An exposed edge of a β-sheet poses a particular chemical problem. Its backbone offers hydrogen bonds to almost any strand that can line up beside it, so a selective binder must also suit the side chains around it, here a mixture of aromatic, aliphatic and charged groups. The target is the bacterial UPF0102 protein IMX26_04415, and the binder is a 63-residue miniprotein. Every effect described rests on how a computer model judges the interface, so structures and outcomes alike are computed, not measured.

Target sequence: MSYNIVLGARGEKLACKYLKHKGYKIIETNFRCKLGEIDIIAEHRDTLVFVEVKTRTGDKYGLPQEAITNHKKLKIKRTAQFYMASKHIDMQLFLFRFDCIALVLKKGSNRPEYFRHIKNIYL

Starting binder: DARLDRMLAKLYAIKAKYPGVHDVIWVEVDQAAGTFEVEVEIREADDPEAGREAFRQAQEVIQ

In silico complex, binder last:
Amino acid sequence: MSYNIVLGARGEKLACKYLKHKGYKIIETNFRCKLGEIDIIAEHRDTLVFVEVKTRTGDKYGLPQEAITNHKKLKIKRTAQFYMASKHIDMQLFLFRFDCIALVLKKGSNRPEYFRHIKNIYL
Amino acid sequence: DARLDRMLAKLYAIKAKYPGVHDVIWVEVDQAAGTFEVEVEIREADDPEAGREAFRQAQEVIQ
Repeated sequence: MSYNIVLGARGEKLACKYLKHKGYKIIETNFRCKLGEIDIIAEHRDTLVFVEVKTRTGDKYGLPQEAITNHKKLKIKRTAQFYMASKHIDMQLFLFRFDCIALVLKKGSNRPEYFRHIKNIYL
Repeated sequence: DARLDRMLAKLYAIKAKYPGVHDVIWVEVDQAAGTFEVEVEIREADDPEAGREAFRQAQEVIQ
């Protein structure tokens, strides 16, 4: 298993733990279809939340590498639309949003040093 | 944005002063509201006094 796959899996687990602690209900992780993938699908209050998780090692935080291209934004949106259609969720009746969680692990460790949860990344 | 960046720089400077203290910086940003919230949690400290001092300094930054 490659380092990036292991790092991503660790970051996703920590993000799920964070979200649960904040009162989110985790519905599904690693949703994949022909249009793309979504790391975490959760519910918070009345809102369906589609979450991207970005994990790094080192001492970098708050850097502008969280930019998401317009192509990537469209892909994530289409994937979420497919998910909602496949679950018979009417987008006209349900609130939904897109969030990002960026976290940094100490190099050579599973210990988090920084968590950044950004709500409504596709306004 | 610039305010958050300045706050984080100060918090990381504190982290560097106390290498035996394991802390976690938590940031929540609400782009719709244009607001943010920052918390610091001390997980472990080799020297408890260093942990308390690091936490105190972090709280002064966050206020």

At the outset, the binder's first strand pairs with the target strand running from Glu113 to Lys119. The binder's first helix lies against the target's Tyr61, Glu113 and Tyr114, and its second strand reaches the target's Arg111. Each round makes one swap in the incumbent, the best design so far, and is judged against it.

What happens to binding of the target when the binder carries L8F in its first helix?

Result: Binding is predicted to deteriorate sharply. The binder's Leu8 rests against both Tyr61 and Tyr114 of the target, whereas phenylalanine keeps only Tyr114. Both side chains are hydrophobic, so shape is the likely difference: a flat, rigid ring may not fit where branched leucine does. The starting design remains the incumbent.

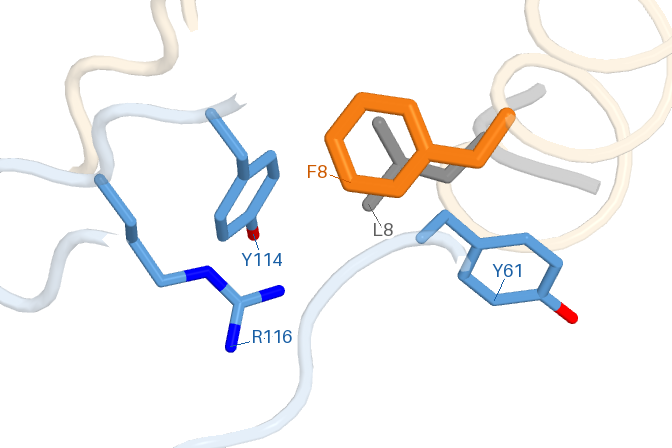
L8F with the target's Tyr61, Tyr114 and Arg116, showing the old side chain in gray, the new one in orange and target residues in blue. Here and below, any dashes link polar atoms that lie close in one sampled model; the text counts only contacts that most of the models share.

Does L8Q, at the same helix position, compromise recognition of the target?

Result: Yes, predicted recognition suffers, and Leu8 stays. Glutamine touches the target's Tyr114 and forms hydrogen bonds with it and with Arg116, but it too loses Tyr61. The polar bonds apparently do not repay the loss of leucine's nonpolar fit, perhaps because an amide must shed water to make them.

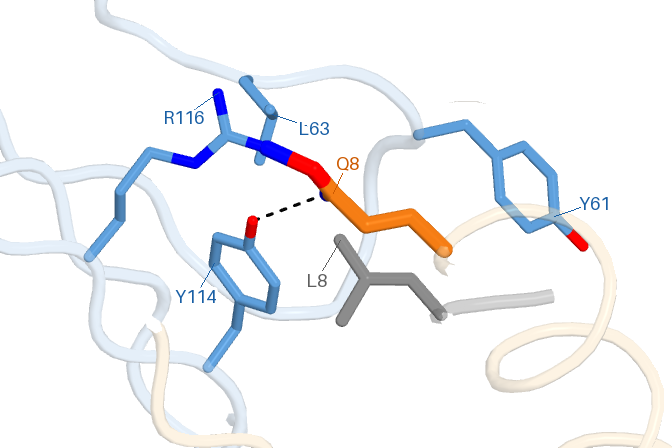
L8Q with the target's Tyr61, Leu63, Tyr114 and Arg116.

Claim: the variant with E39K in the second strand and the incumbent bind the target about equally. True or false?

Result: True, according to the prediction. The binder's Glu39 has no lasting contact with the target, and lysine brings a positive charge near the target's Lys22. Meanwhile the binder's Glu28 gains a salt bridge to that same Lys22, and its His22 loses contact with the target's Arg111 and Pro112. These changes may offset one another, and the swap is not kept.

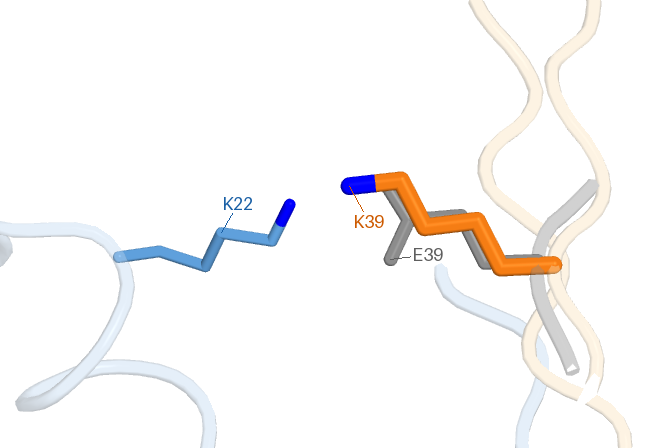
E39K with the target's Lys22.

Is this binder a worse binder after E39D than the incumbent is?

Result: No, it is expected to bind about the same. Aspartate keeps the negative charge on a shorter side chain and, like glutamate, finds no steady partner on the target. Since both shortening and charge reversal are tolerated, binder position 39 seems to contribute little. Glu39 stays.

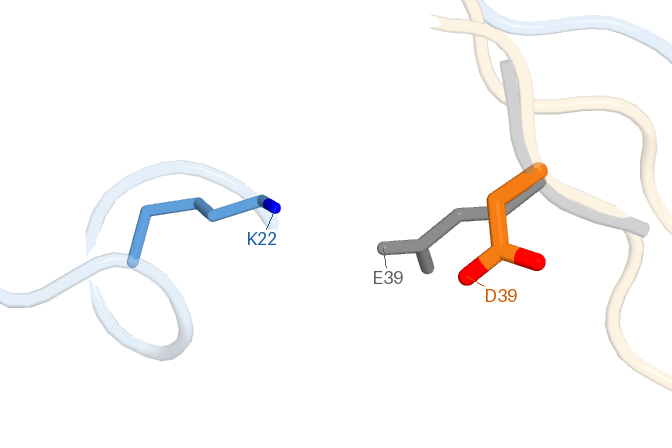
E39D with the target's Lys22.

Which label fits I25N, in the first strand: beneficial, detrimental or neutral?

Result: Strongly detrimental to predicted binding. The binder's Ile25 forms backbone hydrogen bonds with the target's Glu113 and Phe115 while leaning on Tyr114. With asparagine, the model cannot place the binder reliably, so there are no new contacts to interpret. Asparagine is polar and less suited to a β-strand than isoleucine, which could undermine both the packing and the pairing. The swap is dropped.

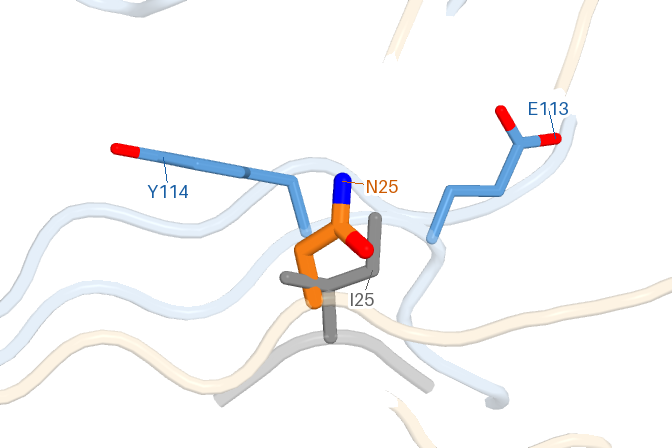
I25N with the target's Glu113 and Tyr114.

How does binding change when the binder carries E28M, farther along that strand?

Result: Binding probably deteriorates. The binder's Glu28 lies along the target's Lys119 and forms a salt bridge with it. Methionine still lies against the lysine but has no charge to pair with it. This suggests that the carboxylate contributes something that length alone cannot supply, and Glu28 is retained.

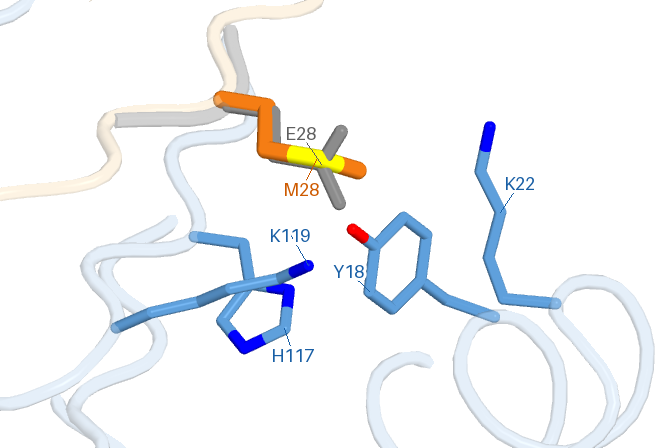
E28M with the target's Tyr18, Lys22, His117 and Lys119.

Does D23S, near the start of the first strand, compromise recognition of the target?

Result: No, recognition is predicted to improve. Aspartate and serine both only graze the target's Pro112 and Glu113, so the contacts do not explain the gain. Removing a negative charge near Glu113 might help, as might serine's greater ease in a strand, but both ideas are conjecture. The D23S variant becomes the incumbent.

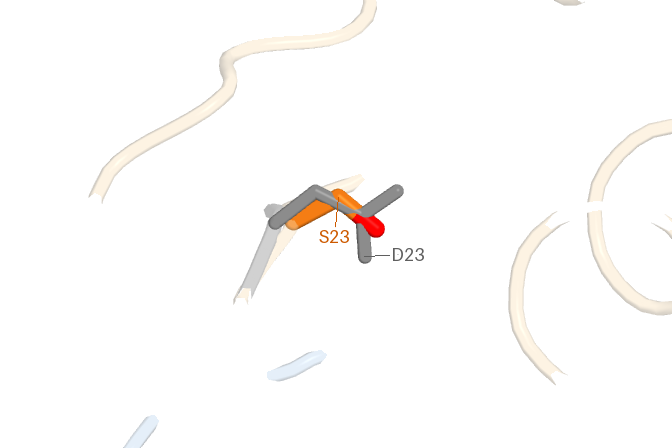
D23S, with no target residue near enough to be drawn.

Claim: the E28S variant and the incumbent bind the target about equally. True or false?

Result: False; the variant is predicted to bind worse. Serine merely brushes the target's Tyr18, His117 and Lys119, giving up both the salt bridge and the packing that glutamate has with Lys119. Methionine and serine differ greatly in size and polarity, yet both fall short, which points to the missing charge as their shared weakness. The binder keeps Glu28.

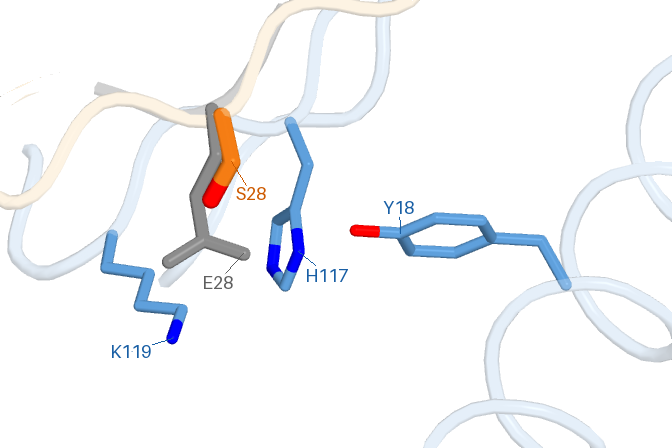
E28S with the target's Tyr18, His117 and Lys119.

Is the binder worse after V27H, in the middle of the paired strand, than the incumbent is?

Result: Yes, its predicted binding is far worse. The binder's Val27 sits against the target's Tyr114 and Arg116, and its backbone bonds to Phe115 and His117. The histidine variant yields no trustworthy arrangement of the complex. A larger, polar ring plausibly cannot occupy valine's place without disturbing the pairing, though the uncertain structure cannot confirm this. Val27 stays.

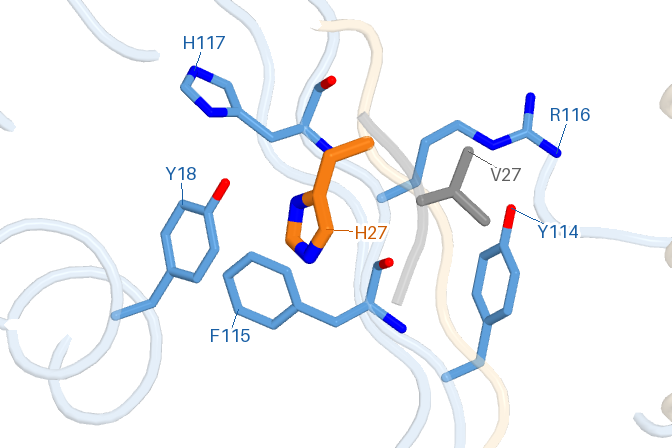
V27H, with the variant laid onto the earlier design's pose, beside the target's Tyr18, Tyr114, Phe115, Arg116 and His117.

Is I25Y best labelled beneficial, detrimental or neutral?

Result: Detrimental, by a wide predicted margin. Tyrosine preserves the backbone bonds to the target's Glu113 and Phe115 but loses isoleucine's packing on Tyr114. The binder's helix also lets go in places, with Tyr12 leaving the target's Tyr114 and Lys15 leaving Glu113. The bulky ring may prevent the helix from settling, and strand pairing alone appears insufficient. Ile25 is retained.

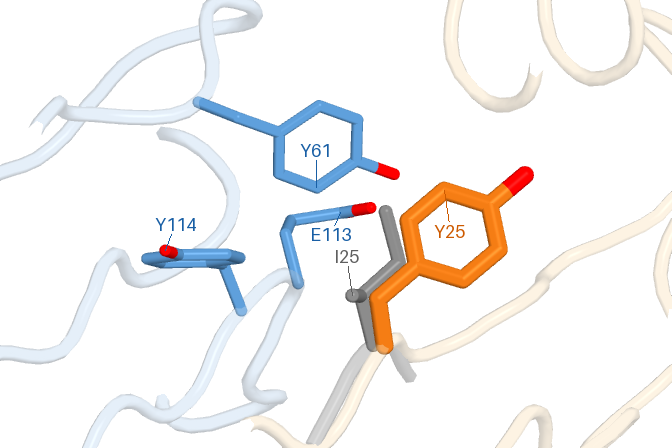
I25Y with the target's Tyr61, Glu113 and Tyr114.

What happens to binding when the binder carries R43Y in its second strand?

Result: Binding probably improves. The binder's Arg43 only skims the target's Pro112, whereas tyrosine lies against the target's Arg111. An aromatic face is a good partner for arginine, and the swap also removes a positive charge from its neighborhood.

Other contacts move as well. The binder's Glu41 gains a salt bridge to Arg111, and its Glu28 a hydrogen bond to the target's Tyr18. The binder's His22 loses its hold on Arg111 and Pro112, and its Lys15 no longer packs on Glu113. The gain may therefore reflect the whole rearrangement. The incumbent now carries D23S+R43Y.

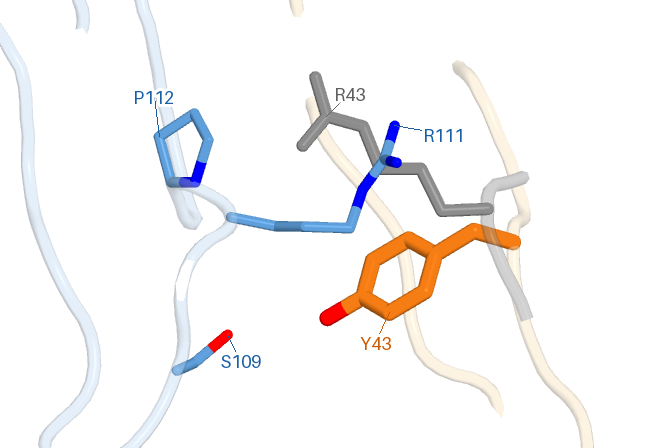
R43Y with the target's Ser109, Arg111 and Pro112.

Does E41G, also in the second strand, compromise recognition of the target?

Result: Yes, the model expects poorer recognition. Glycine forfeits the salt bridge from the binder's Glu41 to the target's Arg111, and the binder's Lys15 loses its bridge to Glu113. There are replacements: the binder's Glu44 pairs with Arg111, its Tyr43 bonds to the backbone of Pro112, and its Val24 touches Glu113. These seem not to compensate, and glycine's flexibility may also loosen the strand. Glu41 stays.

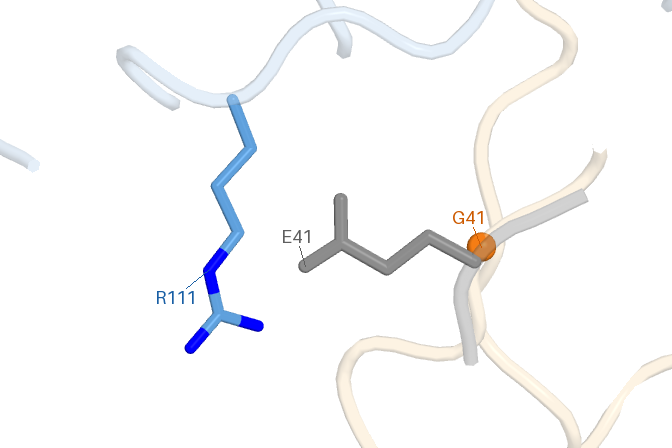
E41G with the target's Arg111.

Claim: the variant with Y12F in the first helix and the incumbent bind the target about equally. True or false?

Result: False; the variant is expected to bind better. The binder's Tyr12 contacts the target's Tyr61 and Tyr114, while phenylalanine keeps Tyr114 and exchanges Tyr61 for Leu63. Losing the hydroxyl probably lets the ring settle against a nonpolar patch without the cost of burying a polar group. The incumbent becomes Y12F+D23S+R43Y.

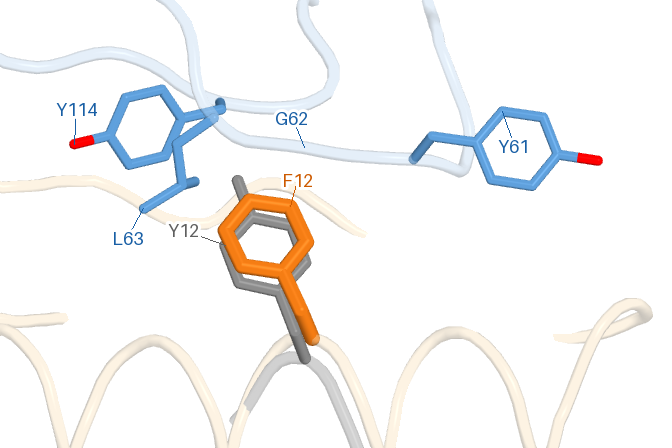
Y12F with the target's Tyr61, Gly62, Leu63 and Tyr114.

Does I25G leave the binder worse than the incumbent?

Result: Yes, much worse in the prediction. Glycine loses isoleucine's backbone bonds and its packing on the target's Tyr114, leaving only a glancing contact with Phe115. The whole binder shifts, parting its Leu8 from Tyr114, its His22 from the target's Lys106 and its Val24 from Pro112. Taken with asparagine and tyrosine, this suggests that position 25 needs a moderately sized, nonpolar side chain that favors a strand. The swap is discarded.

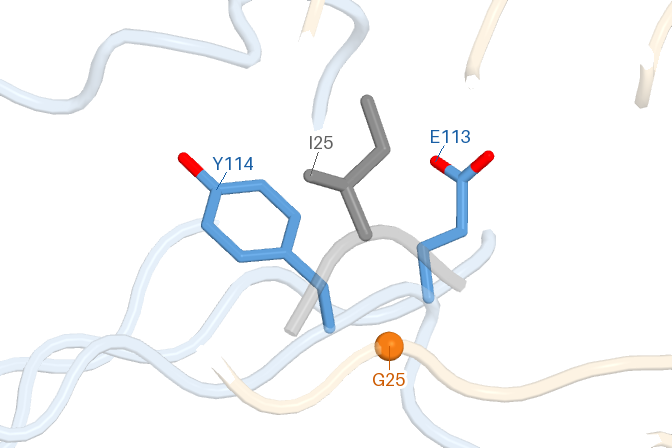
I25G with the target's Glu113 and Tyr114.

Which label suits Y43D: beneficial, detrimental or neutral?

Result: Detrimental, as modelled. Aspartate replaces tyrosine's packing on the target's Arg111 with a salt bridge, but the binder's Glu41 loses its own bridge to that arginine. The binder's His22 also trades a hydrogen bond with the target's Lys106 for contact with Arg111. In effect, one ion pair seems to displace another while the aromatic contact is lost. Tyr43, which fares better than either charged residue, is kept.

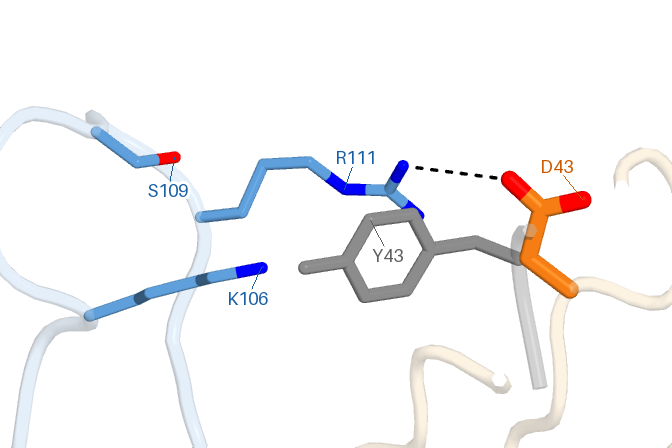
Y43D with the target's Lys106, Ser109 and Arg111.

What happens to binding when L8F is made in the incumbent that carries Phe12?

Result: Predicted binding falls steeply. The binder's Leu8 now touches the target's Leu63 and Tyr114, and phenylalanine holds only Tyr114. The binder's Phe12, one helical turn away, also loses Tyr114, suggesting that the rings crowd each other. Since L8F also does poorly beside Tyr12, the preference for leucine seems to hold with either neighbor. Leu8 stays.

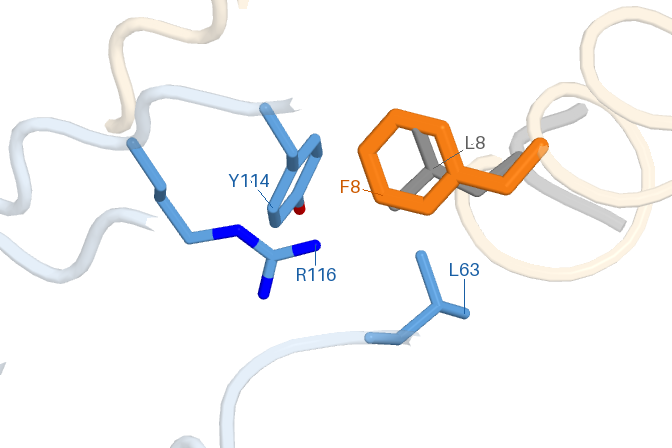
L8F with the target's Leu63, Tyr114 and Arg116.

Does A16E, farther along the helix, compromise recognition of the target?

Result: No, predicted recognition is essentially unaffected. The binder's Ala16 has no persistent target contact, and the longer glutamate reaches the target's Tyr61. A touch at the rim of the interface apparently adds little, and the swap is not carried forward.

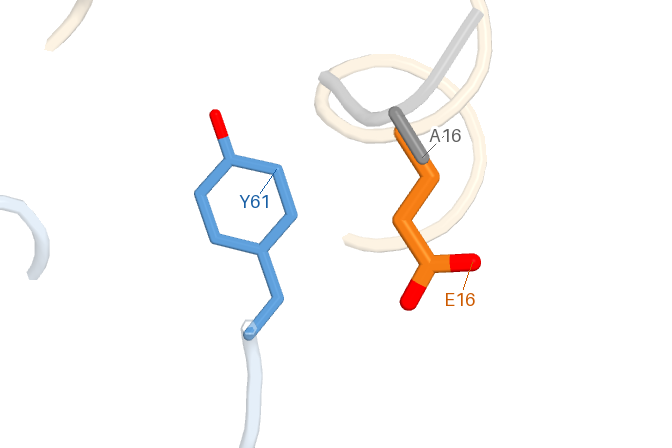
A16E with the target's Tyr61.

The best design overall is Y12F+D23S+R43Y. It is predicted to bind far better than the starting design, and its interface is modelled with confidence.

Final binder: DARLDRMLAKLFAIKAKYPGVHSVIWVEVDQAAGTFEVEVEIYEADDPEAGREAFRQAQEVIQ

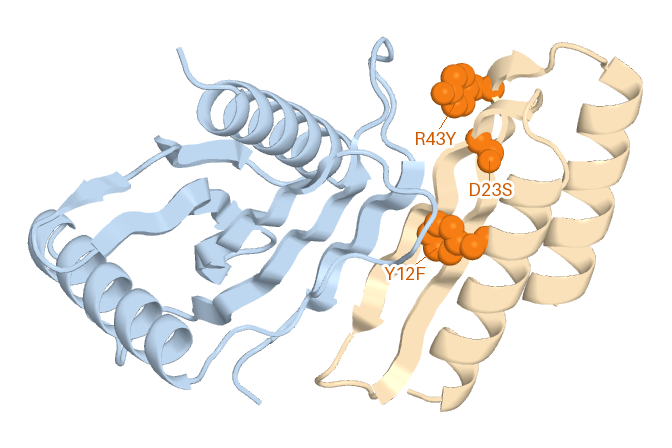
The whole final complex, with the target in pale blue, the binder in pale orange and the side chains that differ from the start as orange spheres.

For this target, the predictions favor a binder strand paired with the edge from Glu113 to Lys119, through the backbones of the binder's Ile25, Val27, Val29 and Gln31. They favor branched, nonpolar side chains at binder positions 25 and 27, joined by Leu8 and Phe12 from the helix, to cover the target's Tyr114 and neighboring Leu63. The binder's Val24 and Trp26 add packing, though they, like Val29 and Gln31, go untested.

Around that core, the predictions favor glutamate at binder position 28 for the target's Lys119, and glutamate at 41 with tyrosine at 43 for its Arg111. Serine is preferred to aspartate at 23 for reasons that remain unclear, while positions 16 and 39 tolerate the swaps tried. The changes to avoid are bulky rings or polar groups at 8, 25 and 27, glycine at 25 or 41, loss of the charge at 28, and trading the ring at 43 for a charge.